# Covering a Greasy Helix with Polar Neighbours: A Nanobody against an SKP1-like Protein

## The chemical problem

The target is the SKP1 component POZ domain-containing protein from *Blastocystis hominis*. Its site sets two demands at once. L32, L36 and V39 on its helices, V48 in a strand, and V49, P50 and M114 in loops offer greasy surface that a binder should cover. Among them sit polar residues, including H35, S40, T43, S44, D51, N111 and Y112, which lose out if they are buried without a partner.

Target sequence: MQPQEGVETIKIISSDNKEFVVEKKIAFMSELIKHLYDVSPETSREIVVPDVSGDILGRVILFCSHHCDNPMPEIEKPLKSNKMEENVDKWDADFIDLEDSVLYQIVTASNYLMIQSLLDLAYP

The binder is a nanobody, a single antibody domain that usually grips through three loops, CDR1 to CDR3. Residues are numbered sequentially along each chain shown.

Starting binder sequence: DVQLVESGGGLVQPGGSLRLSCAASESISRLAPMAWYRQGPGEQRELVAVIQSGGYANYADSVKGRFTISRDNAKNMVYLLMSNLRPEDTAVYYCNRLDRGPWGQGTQVTVSS

Predicted starting complex, target first:
């Protein structure tokens, strides 16, 4: 008889002190978070991300939650079309259908957090 | 690719101190996290310390309180100040962008009792 496993979570704190309690598997889409956790699991229950606002962090977490169990397909380059919904799944295309200033912040955050699939999507 | 060159290793007595340096070929001020790793003889490479772009640092429990990671973005340098060294700290030390890109040759630290 196997005991029922509890869900491990990590608290991620944005630059403007917004707190996000995230399942470990979702948080581990970020190689930065994974590496910080590997260094000291006990002290990495709360991880400060000082260069990412709560609005952007929330969007990044949404992406990670969507893809943690369903990895995003590799994006072929060069892109086949200037219409992103013809290059990637509709969910991914809608996710990056954002004003340039917001999209730039997602590119910066995905590079900082080391989330390669999001970086590939946002900066093709 | 970023080239990383480690230096500052050497032979020290237990209780001694060393400062390791890592010179990067590209600007590290682009918010890239940087890390120090070490690999002892016959051991797996282990993460020792991480420093985020804003200066926040995390340490492995085995070195906490004895090692300090820092960065100088103007000079494209990452440092590891090691104090109160122990024989078990003997290893080749590497810096890296959290296992991103190629590894340098590393710098040997030997703590000889």
């Amino acid at each position: 008889m196997q005991p029922q496993e509890g869900v491990e979570t990590i608290k991620i704190i944005s630059s403007d002190n917004k707190e996000f309690v995230v399942e470990k598997k979702i948080a581990f889409m970020s190689e930065l978070i994974k590496h910080l956790y590997d260094v000291s699991p006990e002290t990495s229950r709360e991880i400060v991300v000082p260069d990412v606002s709560g609005d952007i962090l929330g969007r990044v977490i949404l992406f990670c939650s969507h893809h943690c169990d369903n990895p995003m397909p590799e994006i072929e380059k060069p892109l086949k079309s200037n219409k992103m919904e013809e290059n990637v799944d509709k969910w991914d295309a809608d996710f990056i259908d954002l004003e340039d200033s917001v999209l730039y912040q997602i590119v910066t955050a995905s590079n900082y957090l080391m989330i390669q699939s999001l970086l590939d999507l946002a900066y093709p | 690719d970023v080239q990383l060159v480690e230096s500052g290793g050497g032979l020290v007595q237990p209780g001694g101190s060393l400062r390791l340096s890592c010179a990067a070929s590209e600007s590290i001020s682009r918010l890239a996290p940087m890390a120090w790793y070490r690999q002892g003889p016959g051991e797996q490479r282990e993460l020792v310390a991480v420093i985020q772009s804003g200066g926040y640092a995390n340490y492995a429990d085995s070195v906490k309180g004895r090692f300090t990671i820092s960065r100088d973005n103007a000079k494209n340098m990452v440092y590891l100040l090691m104090s109160n060294l122990r024989p078990e700290d003997t290893a080749v030390y590497y810096c890296n962008r959290l296992d991103r890109g190629p590894w340098g040759q590393g710098t040997q630290v030997t703590v000889s009792s």

In the starting complex, binder P33, L47, V50, N58 and L98 cover the helix, while Q52 hydrogen-bonds to target Y112, S53 to D51, and D61 to S40. Binder R100 rests on M114. Both the structures and the changes in binding are computed: a model scores predicted interfaces, and nothing here is measured. Each mutant below is compared with the reference, the best design so far.

## CDR1 and CDR2 at the helix and strand

Q: The starting design is the first reference. What happens with three substitutions together, R30S and L31M in CDR1 and N58Q in CDR2?

A: The mutant is a better predicted binder and becomes the reference. R30 and L31 make only slight contact at first; S30 makes none, while M31 now lies against target D51. Q58 keeps N58's contact with L36. Elsewhere, binder P33 gains Y112 and R100 bonds to the backbone of N111, though the backbone of L98 loses its bond to H35. The gains may outweigh the loss, but the three substitutions cannot be separated.

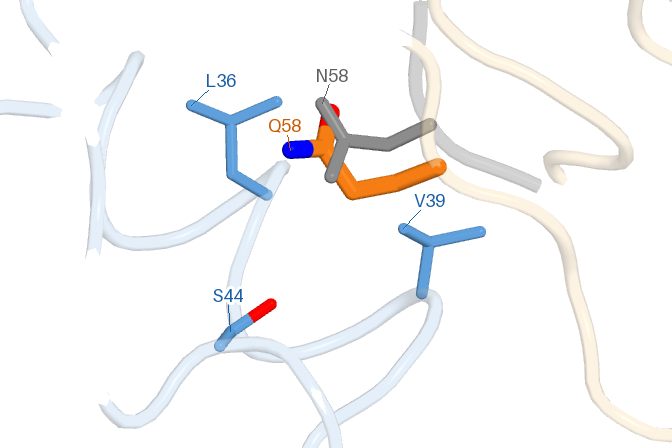
N58Q beside target L36, V39 and S44, with the old side chain in gray, the new one in orange and the target's residues in blue. The close-ups each come from a single predicted structure, whose polar contacts are dashed; some don't hold up in repeat predictions, and the text doesn't count them.

Q: What do A32E in CDR1, Y56F in CDR2 and L98F in CDR3 do together?

A: This is a far poorer predicted binder, so the reference stays. In the reference, A32 has no steady contact, Y56 covers V48, and L98 covers H35 and M114. The model finds no reliable placement for the mutant, so its contacts cannot be read. E32 brings a negative charge towards a partly greasy site, which may hurt, but the blame cannot be divided among the three.

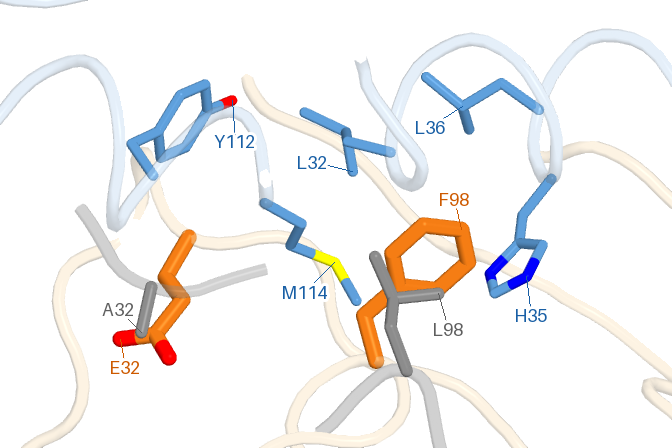
L98F and A32E, with target L32, H35, L36, Y112 and M114.

Q: What if Y56I, in CDR2, is made alone?

A: The mutant is a far poorer predicted binder, and the reference is unchanged. Y56 lies against target V48, and with I56 the predicted complex is no longer trustworthy. Isoleucine is greasy too, so a simple loss of greasy character does not account for the fall. The contacts leave it unexplained.

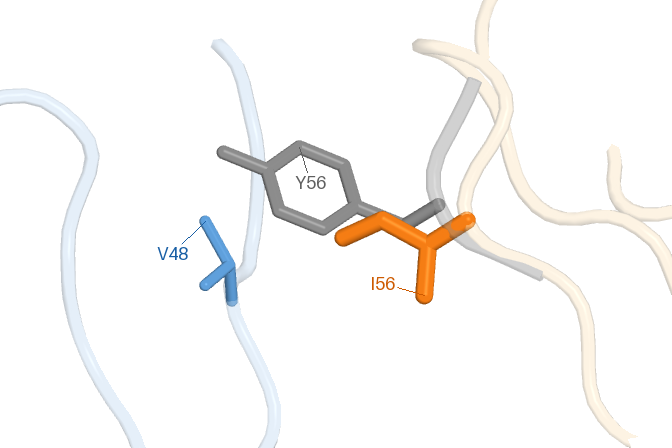
Y56I next to target V48.

Q: What does A32L, in CDR1, do?

A: It makes a better predicted binder, and L32 is carried forward. A32 has no steady target contact, whereas L32 lightly touches N111 and Y112. The likely reason is size: leucine offers more greasy surface than alanine. The new contact is slight, so this explanation is tentative.

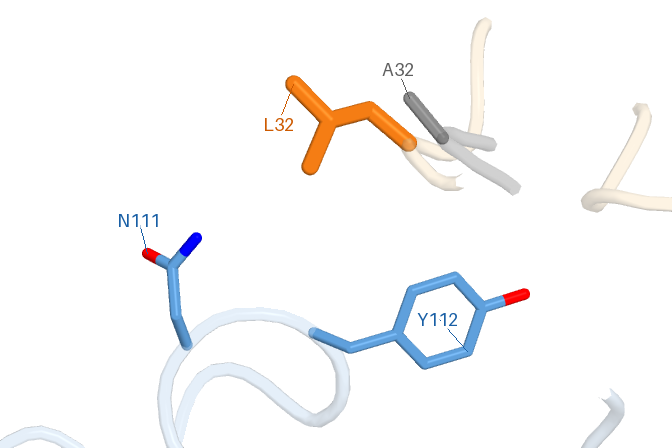
A32L near target N111 and Y112.

## CDR3 and the loops beside it

Q: What do Y59W, in CDR2, and R100K, in CDR3, do together?

A: The mutant is a poorer predicted binder, and the reference stays. W59 touches V39 and S40 as lightly as Y59 does. K100 still covers M114 but loses R100's hydrogen bond to N111, and binder K64 loses its bond to S40. Lysine keeps the positive charge, so lost charge is not the cause. Which substitution does the harm remains open.

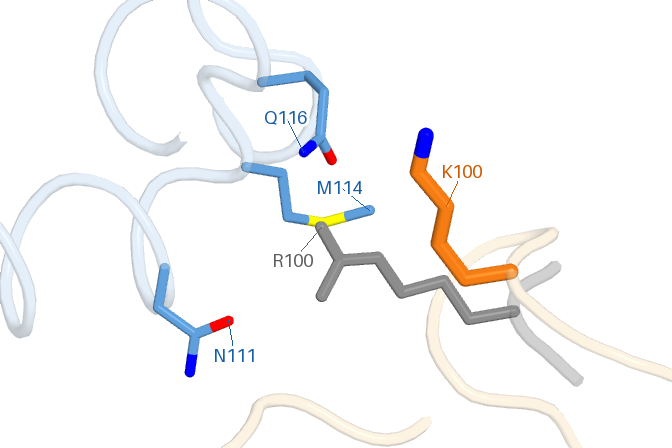
R100K with target N111, M114 and Q116.

Q: What does P33D, in CDR1, do?

A: It yields a far poorer predicted binder, so P33 remains in the reference. P33 sits against target L32 and Y112; once it is aspartate, the model cannot settle on a pose. A charged side chain is probably a bad match for a spot where a greasy one was covering leucine and an aromatic ring.

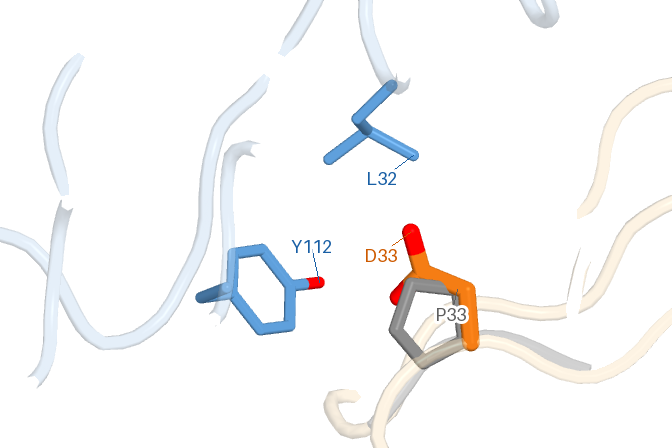
P33D, laid onto the earlier design's pose, with target L32 and Y112.

Q: What do M31N, in CDR1, and Y59F, in CDR2, do together?

A: The pair gives a better predicted binder and the new reference. N31 keeps M31's contact with D51, and F59 touches V39 and S40 as lightly as Y59 did. Binder Q58 even loses a hydrogen bond to S44. Polar asparagine may suit the neighbourhood of charged D51 better than methionine, but the contacts do not show it, and this mutant cannot separate the two substitutions.

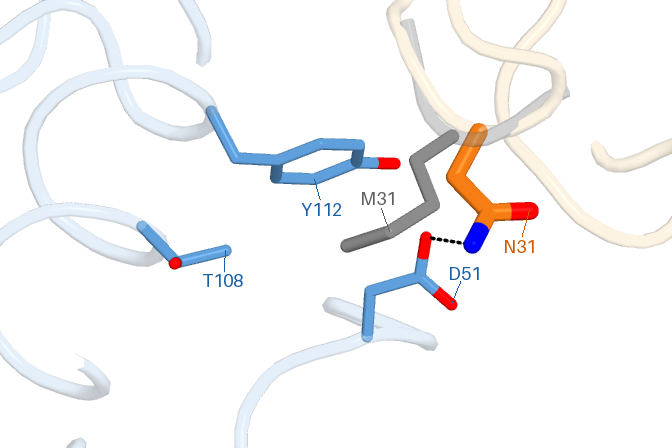
M31N near target D51, T108 and Y112.

Q: What does Y56G, in CDR2, do?

A: This mutant is a far poorer predicted binder, and the reference stands. Y56 covers V48 and P50. Glycine has no side chain to cover them with, which probably explains the loss, and the model offers no dependable pose for the mutant.

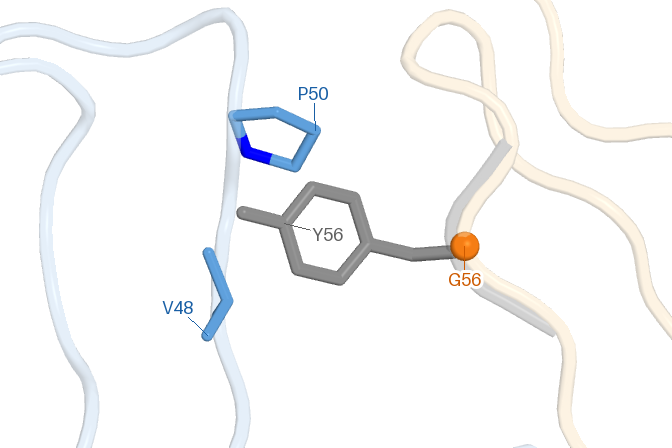
Y56G, laid onto the earlier design's pose, beside target V48 and P50.

Q: What does L98A, in CDR3, do?

A: Here too the mutant is a far poorer predicted binder, and L98 is kept. L98 fills space against target H35 and M114. Alanine is also greasy but much smaller, so it probably leaves that surface poorly covered. No confident arrangement emerges from which to read new contacts.

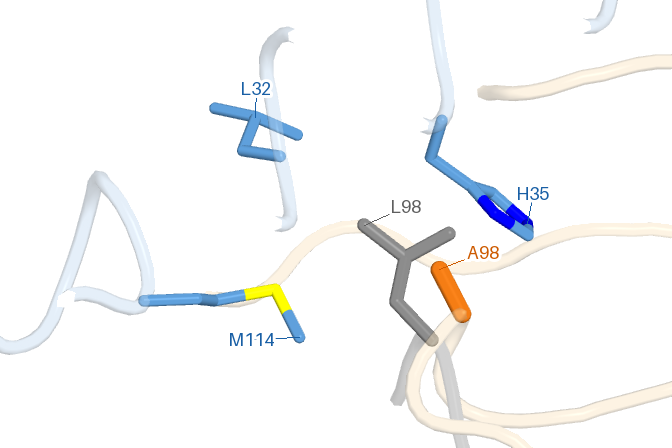
L98A with target L32, H35 and M114.

## From the D51 loop to the helix

Q: What do N31Y and L32M, in CDR1, and F59Y, in CDR2, do together?

A: The result is a far poorer predicted binder, so the reference is unchanged. Y31 still lies against D51, and Y59 makes the same slight contacts as F59. The visible change is at position 32, where L32 covers Y112 but M32 has no steady contact. That loss may contribute, though the three substitutions came together and none can be singled out.

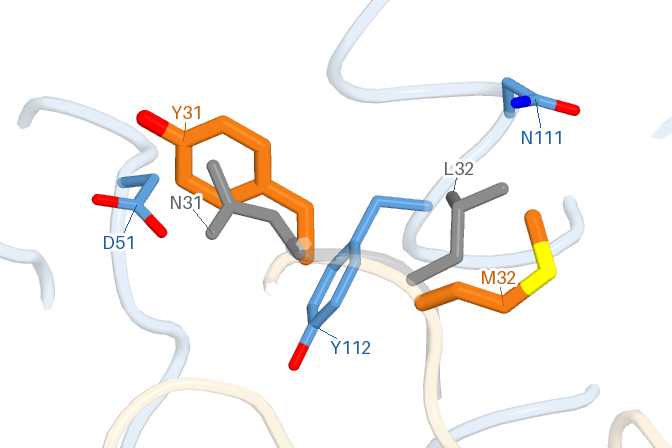
N31Y and L32M near target D51, N111 and Y112.

Q: What does R100H, in CDR3, do?

A: The mutant is about as good a predicted binder as the reference, which stays. H100 keeps the contact with M114 but loses R100's hydrogen bond to N111. Binder L98 gains L32, while S53 loses P50. The bond to N111 therefore seems dispensable here, so its loss alone is a weak explanation for the earlier Y59W and R100K result.

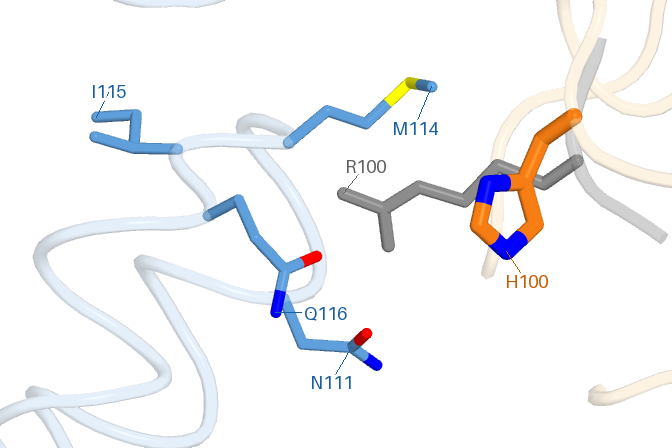
R100H with target N111, M114, I115 and Q116.

Q: What does Q52F, in CDR2, do?

A: It gives a far poorer predicted binder, and Q52 stays. The side chain of Q52 hydrogen-bonds to the backbone of V48 and to Y112, and it also covers P50. Phenylalanine's side chain cannot form such hydrogen bonds, which is the likely reason for the fall. The model has no firm pose for the mutant.

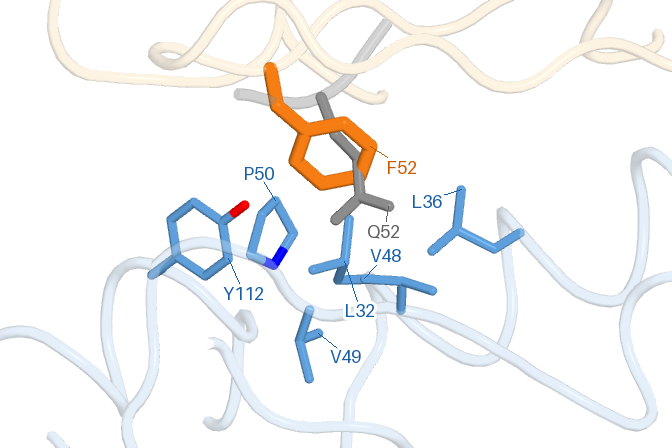
Q52F among target L32, L36, V48, V49, P50 and Y112.

Q: What does V50I, in CDR2, do?

A: This is a better predicted binder, and I50 enters the reference. V50 covers only L36, whereas I50 covers H35, L36 and V39. Binder D61 also gains a hydrogen bond to S40, and K64 one to T43. Isoleucine is slightly larger and just as greasy, so it probably covers more of the helix.

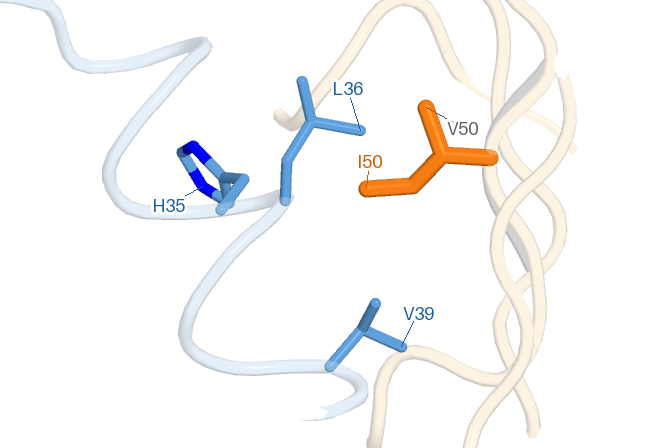
V50I against target H35, L36 and V39.

## CDR2 across helix, strand and loop

Q: What does F59Y do alone?

A: It leaves the predicted binder about as good as before, and the reference stays. Both side chains touch V39 and S40 only lightly, so the added hydroxyl seems to matter little. This suggests that M31N brought most of the earlier gain made alongside Y59F, although the reference has changed since then.

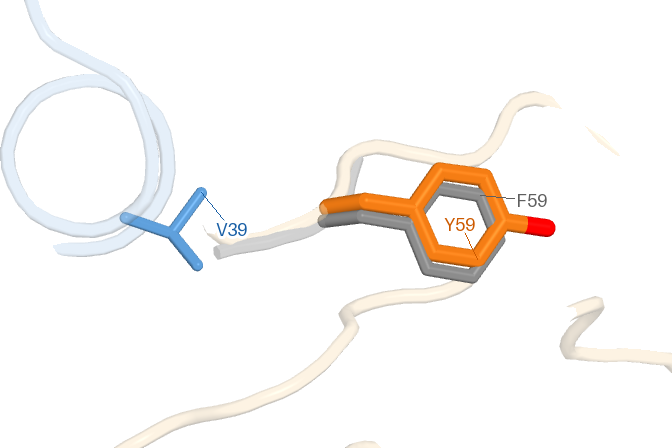
F59Y beside target V39.

Q: What does I50Y do?

A: The mutant is a far poorer predicted binder, so I50 stays. I50 covers H35, L36 and V39, and with Y50 the model loses its confident pose. Tyrosine is much bulkier and carries a polar hydroxyl, so it probably suits this greasy spot badly.

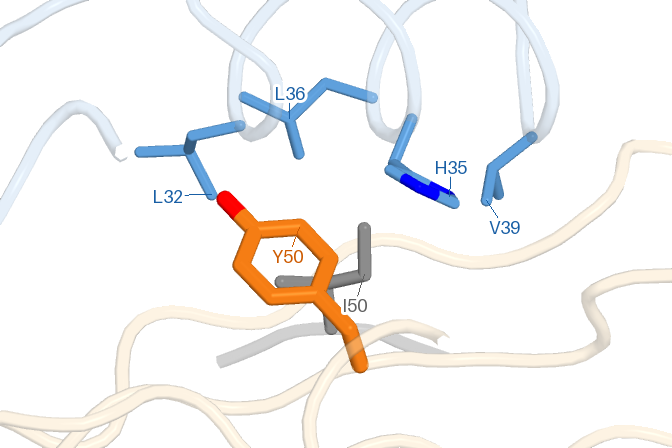
I50Y with target L32, H35, L36 and V39.

Q: What does Y56L do?

A: The mutant matches the reference as a predicted binder, and the reference is kept. L56 still covers V48 but gives up P50. An aromatic ring is thus not essential here. Why leucine is tolerated when isoleucine was not, in an earlier reference, is not clear from the contacts.

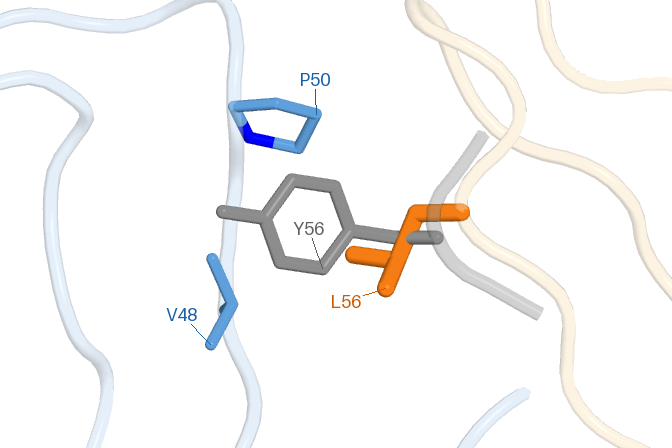
Y56L near target V48 and P50.

Q: What do L32S, in CDR1, and I50V and Y56F, in CDR2, do together?

A: They give a far poorer predicted binder, and the reference stays. S32 loses Y112, V50 keeps only L36, and F56 keeps V48 but not P50. Binder L47 loses H35, and the backbone of S53 loses its bond to Y112. I50V simply reverses an earlier gain, so it probably accounts for part of the fall; the rest cannot be split between L32S and Y56F.

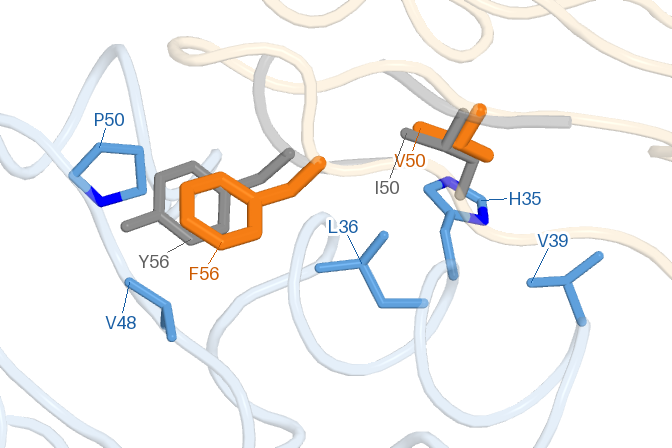
I50V and Y56F with target H35, L36, V39, V48 and P50.

Q: What do I50V and Y56Q do together?

A: The pair is a far poorer predicted binder, leaving the reference in place. I50 covers the helix and Y56 covers V48 and P50, but the mutant has no pose clear enough to compare. I50V again undoes a gain, yet the fall looks larger than that gain. The excess points to Y56Q, perhaps because glutamine is too polar to cover V48 and P50 well.

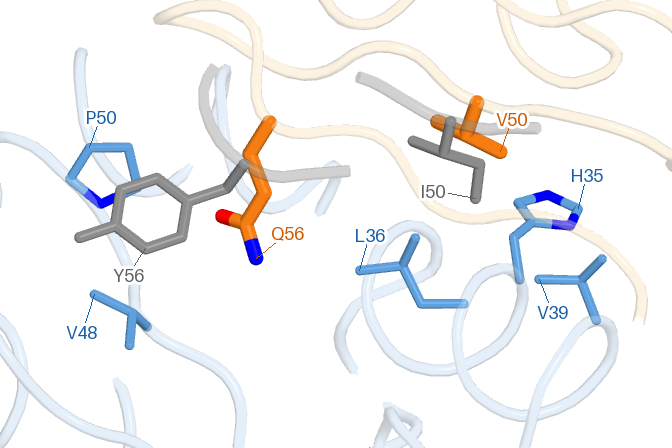
I50V and Y56Q with target H35, L36, V39, V48 and P50.

Q: What does S53P, in CDR2, do?

A: The mutant is a far poorer predicted binder, and S53 is retained. S53 hydrogen-bonds to D51 through its side chain and to Y112 through its backbone. P53 lies against Y112 but makes neither bond, and proline's side chain cannot replace the one to D51. D61 and K64 also lose their bonds to S40 and T43, though Q58 gains V39. The lost polar contacts probably outweigh the gain.

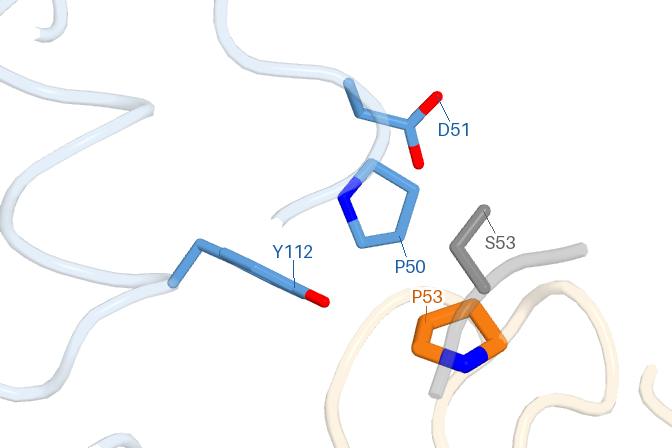
S53P near target P50, D51 and Y112.

The best design overall is therefore the V50I mutant, predicted to bind far better than the start. It carries R30S, L31N, A32L, V50I, N58Q and Y59F.

Final binder sequence: DVQLVESGGGLVQPGGSLRLSCAASESISSNLPMAWYRQGPGEQRELVAIIQSGGYAQFADSVKGRFTISRDNAKNMVYLLMSNLRPEDTAVYYCNRLDRGPWGQGTQVTVSS

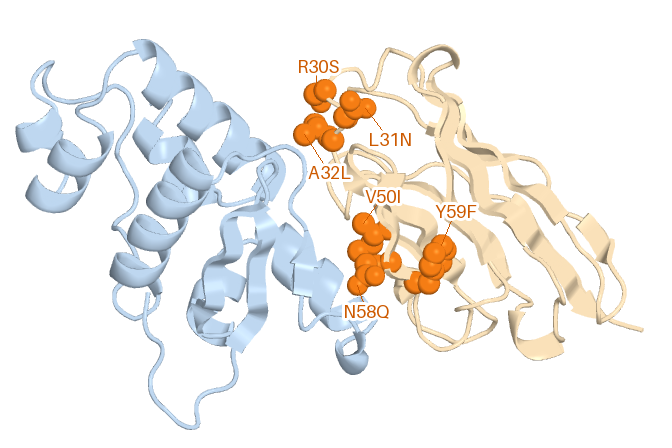
The whole final complex, with the target in pale blue, the binder in pale orange and the side chains that differ from the start as orange spheres.

## What this target wants from a binder

The predictions favor greasy side chains of the right size over the helix. Position 50 does best with isoleucine, less well with valine and badly with tyrosine. Position 98 needs leucine rather than alanine; phenylalanine was tried only in a failed combination. Position 33 favors proline over aspartate, and position 32 favors leucine over alanine.

Against V48 and P50, position 56 accepts tyrosine or leucine. Isoleucine and glycine fare badly, glutamine probably does too, and phenylalanine is unresolved. Greasiness alone is not a sufficient guide here.

The polar contacts deserve equal care. Glutamine at 52 and serine at 53 hydrogen-bond around V48, D51 and Y112, and the predictions disfavor phenylalanine at the first and proline at the second. Asparagine at 31, beside D51, looks helpful, though it was never tested alone.

Some positions are more forgiving. Position 59 takes tyrosine or phenylalanine, and position 100 takes arginine or histidine, while tryptophan at 59 and lysine at 100 were tried only together, with a poorer result. Glutamine at 58 arrived with other substitutions, so its own value is unknown. Overall, the predictions favor filling the greasy helix without overcrowding it, keeping the polar partners of CDR2, and avoiding a negative charge at position 33.